Biochemist: This site mixes exposed hydrophobic side chains on beta strands with arginines and acidic residues, so a binder must cover greasy surface while satisfying nearby charges. The target is a DUF5655 domain-containing protein from Methanomassiliicoccales, and the binder is a nanobody, numbered sequentially.

Target: MITAKDLFAGDELAGRTFRALMDKVRSIYPDTDFEVVRELVVFSTIDRPFLWVWAPARGNTTYGDCPLVISFGLCYKVPPCRYTRIVQSSDDRWIYHIGIPGPDGICDTLLTMISKAYEDKSEDCD

Starting nanobody: QVQLQESGGGLVQPGGSLRLSCAASGLTFNIIEESWYRQAPGKERELVATTVFITGTDQYADSVKGRFTISRDNAKNTVSLQMNSLKPEDTAVYYCNLFSEGGYWLSLYWGQGTQVTVSS

Modelled complex:
């Protein structure tokens, strides 16, 4: 069984960035728990997953030197920002992959998008 | 159970070609994107190519642009990587990778890998 510690082993910046992300997300959703599933760290409350965290492959030009990427879905498309890759998953749903450059890269704009993903009711993306 | 099975690896001389295939079985959710990664001995895993299921948009690592082509056969539920003009530095284990979504859940799946060896 792979833990979050094992997934980011040997990468101090990734570990610090993950800790900062976890702390800020828990400030919004205090009951957040996480588990590692096939190289993804999955954040959830109760039984509702809302945020996926992973380490990008080295040399990936989309994310530069970012130690972590977060992924989540929205029922609408917004303009991309730096380190962002948007992938359409259906006619009315988009998956966002956003690189986090370090612990200080977890800004209010990013937290707002995470909250929108948490509150998004994907069962009826009209 | 979702399973990814790679095939088509082997030994080839520099300048040669190989075609890798990845068959997915047991998938009950929507495919978001499929990718090929590779890992050479002593090196970190790197992204080679990605295709987005809905749009068919492709992305390639700079080191393989113009030589490799990713494609998908929806009838067979397979994704392939055509590798032309192979070089010794393309020697690696190649893995297919699949992102899927069902309900609120994103899922990532990896194949077991297939060896590609390019040697004179």
């Amino acid at each position: 069984m792979i833990t979050a510690k094992d997934l980011f082993a040997g990468d101090e910046l990734a570990g610090r960035t993950f800790r900062a992300l976890m702390d800020k997300v828990r400030s919004i959703y205090p009951d957040t728990d996480f588990e590692v599933v096939r190289e993804l760290v999955v954040f959830s409350t109760i039984d509702r997953p809302f945020l996926w965290v992973w380490a990008p492959a080295r040399g990936n030009t989309t994310y530069g030197d970012c130690p972590l990427v977060i992924s989540f879905g929205l029922c609408y498309k917004v303009p991309p920002c730096r380190y962002t890759r948007i992938v359409q998953s259906s006619d009315d749903r988009w998956i966002y992959h956003i690189g986090i450059p370090g612990p200080d890269g977890i800004c209010d704009t990013l937290l707002t998008m995470i909250s929108k993903a948490y509150e998004d009711k994907s069962e009826d993306c009209d | 159970q979702v399973q990814l099975q790679e095939s088509g690896g082997g030994l080839v001389q520099p300048g040669g070609s190989l075609r890798l295939s990845c068959a997915a079985s047991g998938l009950t959710f929507n495919i978001i994107e499929e990718s090929w990664y590779r890992q050479a001995p002593g090196k970190e895993r790197e992204l080679v190519a990605t295709t987005v299921f809905i749009t068919g948009t492709d992305q390639y690592a700079d080191s393989v642009k113009g030589r490799f082509t990713i494609s998908r056969d929806n009838a067979k539920n397979t994704v392939s990587l055509q590798m032309n003009s192979l070089k010794p530095e393309d020697t690696a284990v190649y893995y297919c990778n699949l992102f899927s979504e069902g309900g609120y859940w994103l899922s990532l799946y990896w194949g077991q890998g297939t060896q590609v060896t390019v040697s004179s």

Structural biologist: None of these binders has been made or assayed; structures and outcomes alike are computed. Each step alters the best design so far, the template.

Biochemist: Binder V52, in CDR2, rests on target V87. Is V52->W predicted to bind more strongly or more weakly?

Structural biologist: Much more weakly, with no reliable pose. The indole may fit poorly against that valine.

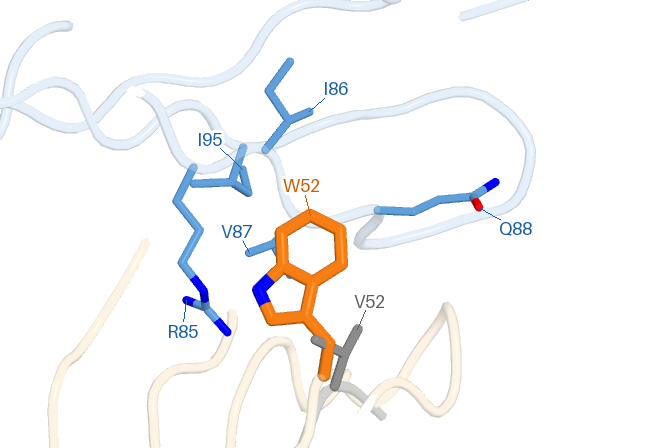
V52->W overlaid on the template's pose near target V87, with the old side chain gray, the new orange and target residues blue. These views use one predicted model apiece and draw its polar contacts as dashes; the description keeps to bonds found in a majority of the models.

Biochemist: Would V52->M, at that same contact, improve, impair or maintain binding?

Structural biologist: It likely impairs it severely, again leaving the pose uncertain. Hydrophobicity alone seems insufficient here.

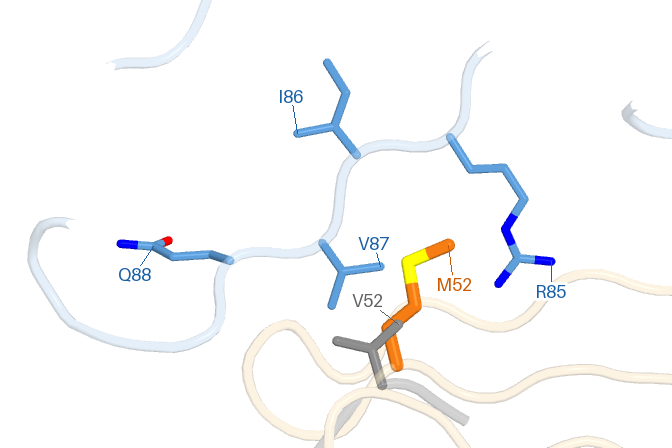
V52->M beside target R85 and V87.

Biochemist: Binder N30, in CDR1, has no steady partner. Is N30->R favourable?

Structural biologist: Favourable, by prediction, and it enters the template. The arginine reaches target S90, which may outweigh sitting near the like charge of target R93. Binder Y104 gains a hydrogen bond to the target's K121 backbone, while binder L106 loses target S71 and I95.

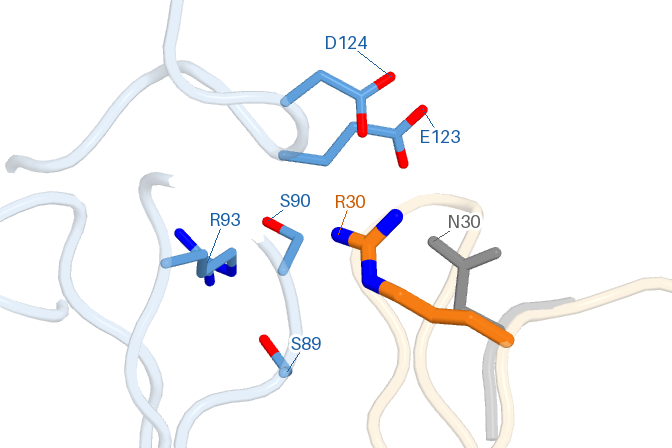
N30->R near target S90, R93 and D124.

Biochemist: Binder L106, in CDR3, lies against target W52 and hydrogen-bonds to it through its backbone. Does L106->F strengthen, weaken or preserve binding?

Structural biologist: It weakens it greatly, by this estimate. No dependable pose emerges; perhaps a rigid ring cannot nestle beside the tryptophan as leucine does.

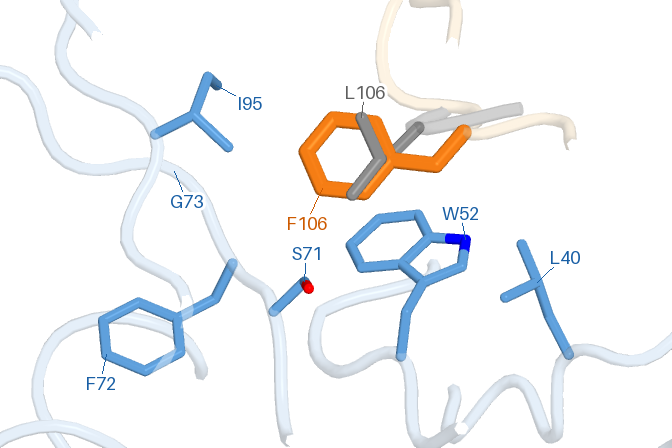
L106->F among target W52, S71 and I95.

Biochemist: Binder Q59, in CDR2, hydrogen-bonds to target T62. Is Q59->W likely to gain or lose affinity?

Structural biologist: Likely to lose a great deal, with its placement unresolved. This polar spot may suit a slim amide better than a bulky ring.

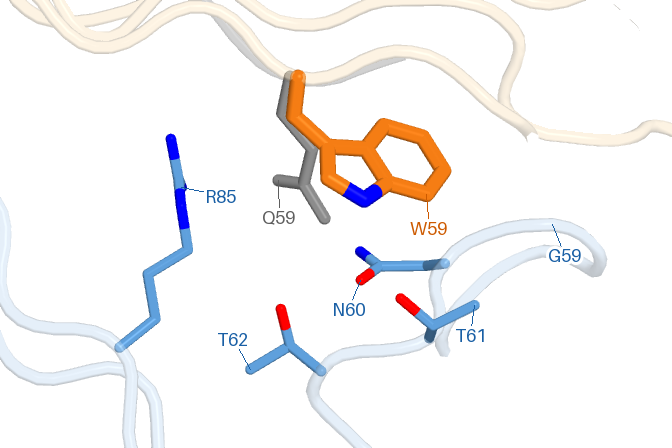
Q59->W overlaid on the template's pose near target T62 and R85.

Biochemist: In CDR3, binder L108 touches target L40, and its backbone bonds to target R38, which binder Y109 leans on. Is L108->D with Y109->F an upgrade?

Structural biologist: No, a large predicted downgrade, without a credible pose. I suspect the carboxylate beside the target's leucine, but neither change is isolated.

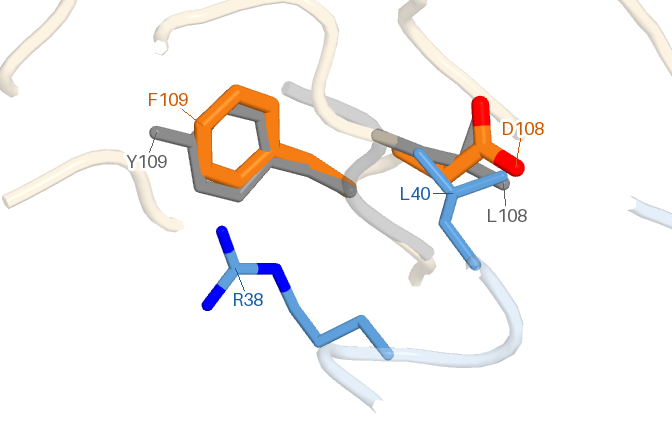
L108->D and Y109->F overlaid on the template's pose near target R38 and L40.

Biochemist: L106->A shortens the binder side chain lying on target W52. A stronger binder or a weaker one?

Structural biologist: Far weaker, as modelled, with no settled pose. Alanine could still offer the backbone hydrogen bond, so leucine's packing probably matters in itself.

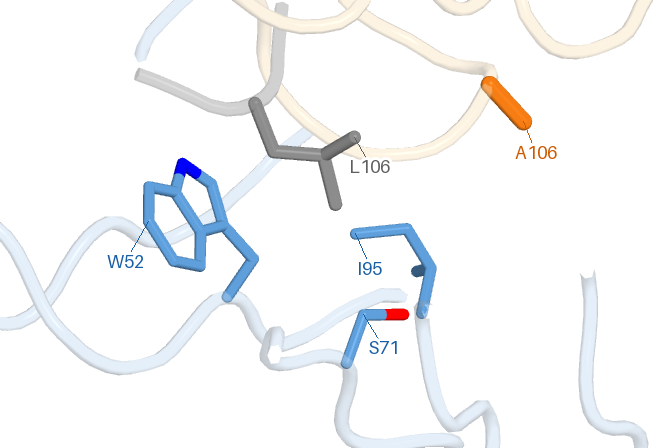
L106->A overlaid on the template's pose near target W52 and I95.

Biochemist: Binder R30 touches target S90, and binder T50, in CDR2, grazes target R85. What is your estimate for R30->P with T50->R?

Structural biologist: They likely impair binding badly, and the pose is undetermined. Proline might distort CDR1, or the new arginine might repel target R85.

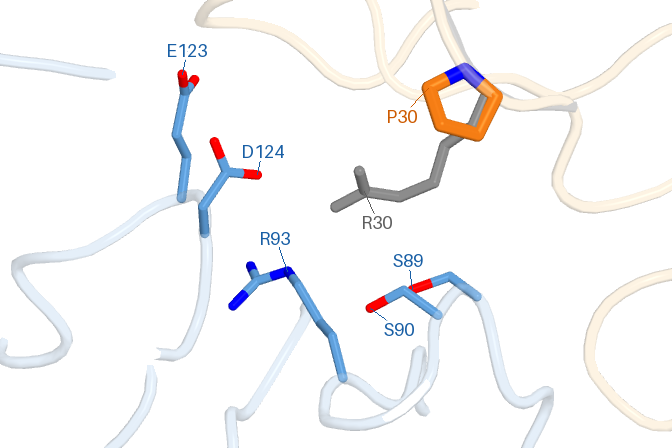
R30->P overlaid on the template's pose near target S90 and R93.

Biochemist: Binder E101, in CDR3, hydrogen-bonds to target S89 and forms a salt bridge with target R93. Is E101->N favourable or unfavourable?

Structural biologist: Unfavourable, in the prediction. Asparagine hydrogen-bonds to target R93 but loses the salt bridge and the serine contact, suggesting that glutamate's charge and reach are useful.

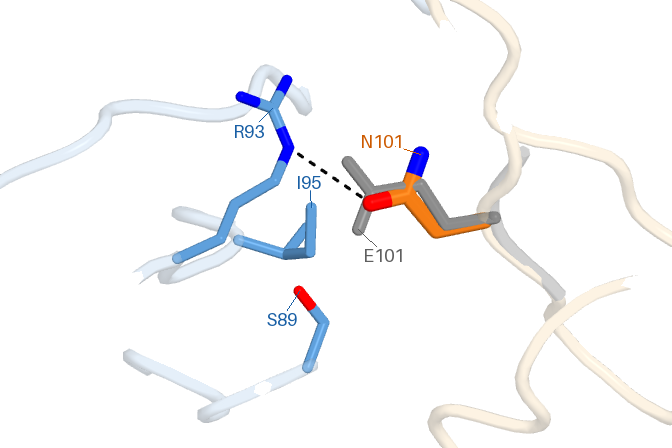
E101->N beside target S89 and R93.

Biochemist: Binder R30 meets target S90, while binder S107, in CDR3, brushes target R38. Does R30->Y with S107->N strengthen or weaken binding?

Structural biologist: It weakens it sharply, by this estimate. The asparagine hydrogen-bonds to target R38, but the tyrosine only skims target S89. Binder I32 and I54 lose target S89 and S90 respectively, although binder L106 regains its earlier packing. A looser hold on those serines may be the cost, though either change could be responsible.

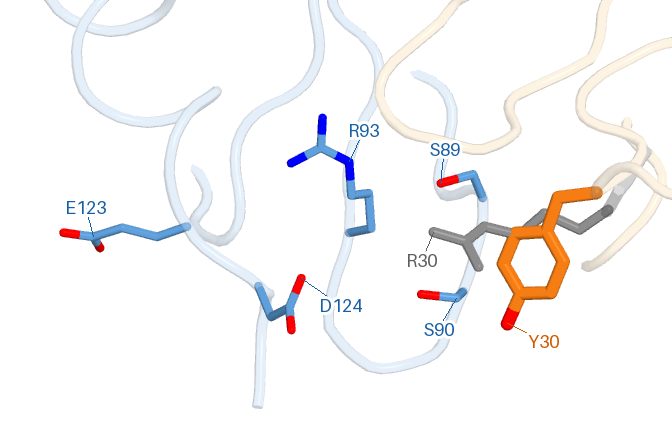
R30->Y near target S89, S90 and R93.

Biochemist: Take T50->R alone, where the binder's threonine just reaches target R85. Does affinity rise or fall?

Structural biologist: It likely falls steeply. The arginine lies on target V87 and bonds to the target's Q88 backbone, but the pose shifts, and binder F99 and Y104 each lose an interaction. Accommodating the long side chain apparently disturbs CDR3.

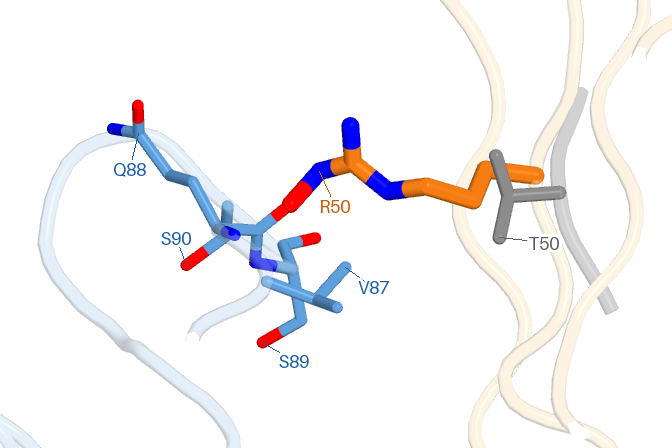
T50->R near target V87 and Q88, with the template overlaid on the new pose.

Biochemist: Binder L106 sits on target W52, and binder Y109 on target R38. Is L106->R with Y109->F an upgrade?

Structural biologist: No, a major computed downgrade, lacking a trustworthy pose. Charge on a hydrophobic patch is a plausible cause, though losing the tyrosine hydroxyl could contribute.

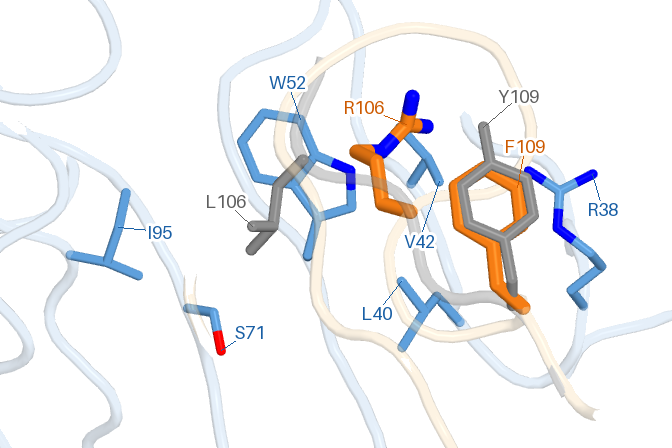
L106->R and Y109->F overlaid on the template's pose near target W52 and R38.

Biochemist: Binder E33, in CDR1, pairs with target R85, touches V87 and hydrogen-bonds to H97. Binder Y104, in CDR3, spans target R48, P49 and K121 through E123. Is E33->Q with Y104->W stronger or weaker?

Structural biologist: Much weaker, by prediction, with no clear placement. Neutralizing the glutamate would remove a salt bridge, but the larger ring may also fit badly.

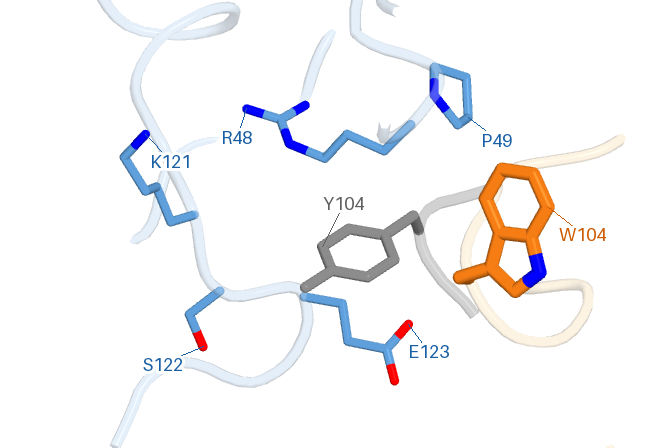
Y104->W overlaid on the template's pose near target P49, K121 and E123.

Biochemist: Binder I32, in CDR1, contacts target V87, S89 and I95; binder L108 engages target R38 and L40. Would I32->V with L108->M improve or impair binding?

Structural biologist: They likely improve it, and both join the template. Valine keeps the same partners, while methionine lies across target E39 and L40, giving up the backbone bond. Binder F99 gains target W54 and binder L106 regains target I95, though binder Y104 loses its bond to target K121. Better hydrophobic packing seems plausible, but neither change can claim it alone.

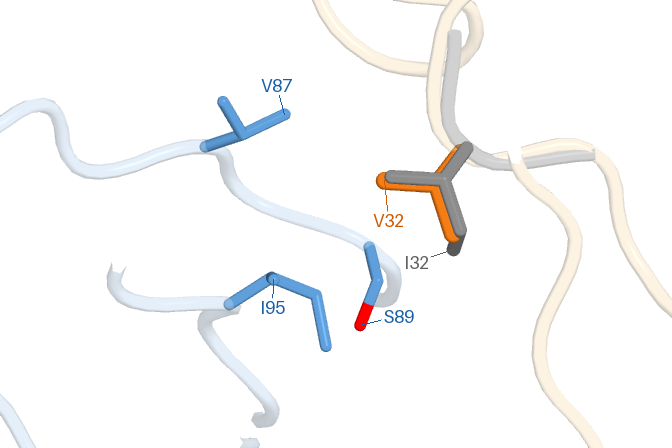
I32->V against target V87, S89 and I95.

Biochemist: Binder V52 touches target V87, and binder W105, in CDR3, covers target V42 and P49. Is V52->E with W105->Y favourable?

Structural biologist: It looks neutral in the prediction, so the template stays. Glutamate keeps target V87 and adds a salt bridge to R85, which tryptophan and methionine cannot offer. Tyrosine keeps target P49 and trades V42 for a hydrogen bond to the D47 backbone. Gains and losses may cancel.

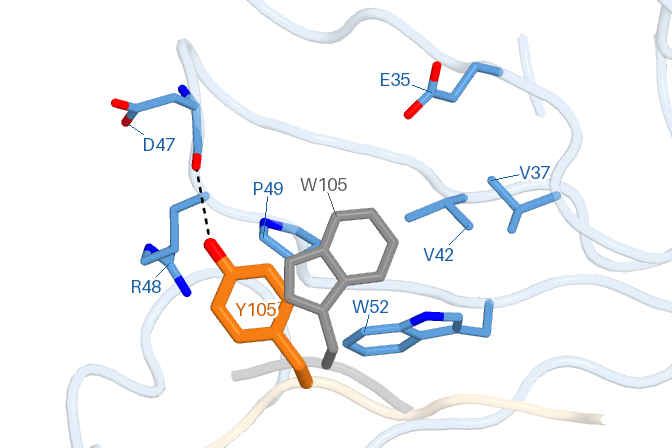
W105->Y near target V42, D47 and P49.

Biochemist: Binder Y104 now contacts target R48, P49, S122 and E123. Does Y104->N strengthen, weaken or preserve binding?

Structural biologist: It preserves it, by this estimate, and the template keeps tyrosine. Asparagine touches only target E123, so the ring's broad contact may contribute little.

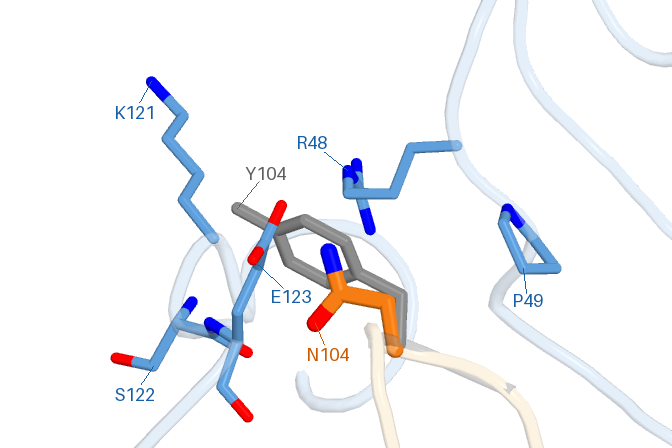
Y104->N among target R48, P49 and E123.

Biochemist: In this template, binder R30 touches target S90, bonds to the S89 backbone and forms a salt bridge with D124. Does R30->S gain or lose affinity?

Structural biologist: It likely loses affinity. Serine finds no steady partner, presumably because it is too short.

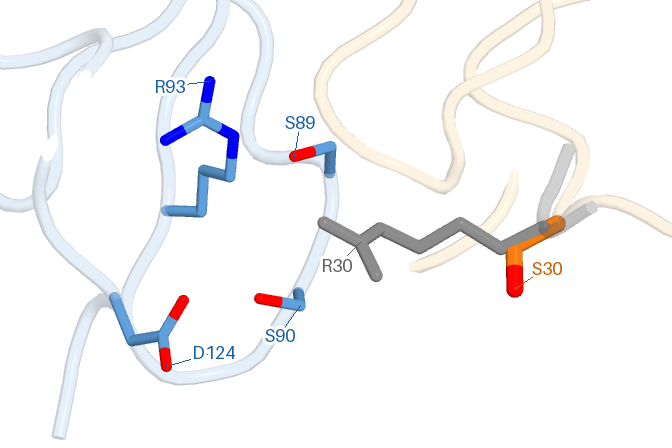
R30->S near target S89, S90 and D124.

Biochemist: Binder L106 contacts target W52 and I95, and binder Y109 rests on target R38. Is L106->M with Y109->E an upgrade?

Structural biologist: No, a predicted downgrade. Methionine adds target S71 and F72, and glutamate forms a salt bridge with target R38. However, binder F99 loses target W54, binder M108 loses target E39, and binder R30 loses its bond to the target backbone. Those losses may outweigh the local gains.

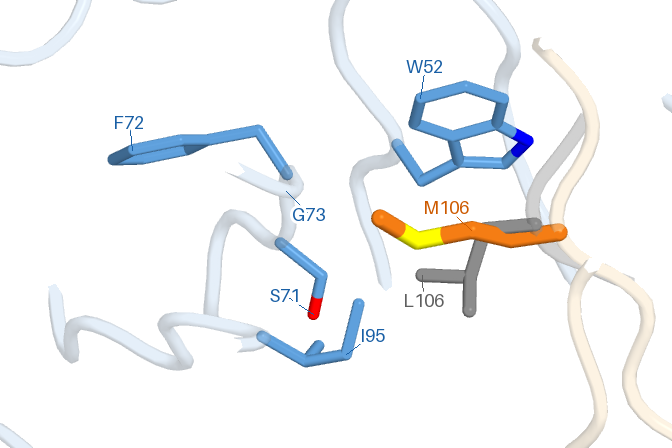
L106->M among target W52, S71, F72 and I95.

Biochemist: Which design comes out best?

Structural biologist: The one carrying N30->R, I32->V and L108->M, predicted to be far better than the start, with a confidently modelled interface.

Its sequence: QVQLQESGGGLVQPGGSLRLSCAASGLTFRIVEESWYRQAPGKERELVATTVFITGTDQYADSVKGRFTISRDNAKNTVSLQMNSLKPEDTAVYYCNLFSEGGYWLSMYWGQGTQVTVSS

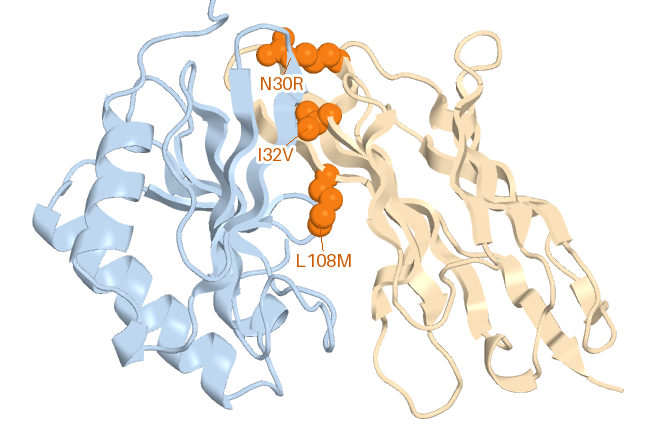
The final complex, with the target pale blue, the binder pale orange and side chains differing from the start as orange spheres.

Biochemist: So what does this target want from a binder?

Structural biologist: The predictions favor well-fitted aliphatic side chains on its strands: binder L106 against target W52, binder V32 and V52 against target V87, and binder M108 against target L40, though V32 and M108 are supported only as a pair. Around these they favor complementary charges with enough reach: binder R30 toward target S90 and D124, binder E101 toward target R93, and probably binder E33 toward target R85. Binder position 104 tolerates a smaller polar residue, and glutamate at 52 is acceptable alongside tyrosine at 105.

On the binder, they disfavor tryptophan or methionine at 52, tryptophan at 59, arginine at 50, and every replacement tried at 106. A new hydrogen bond or salt bridge is no assurance of better predicted binding when packing elsewhere loosens.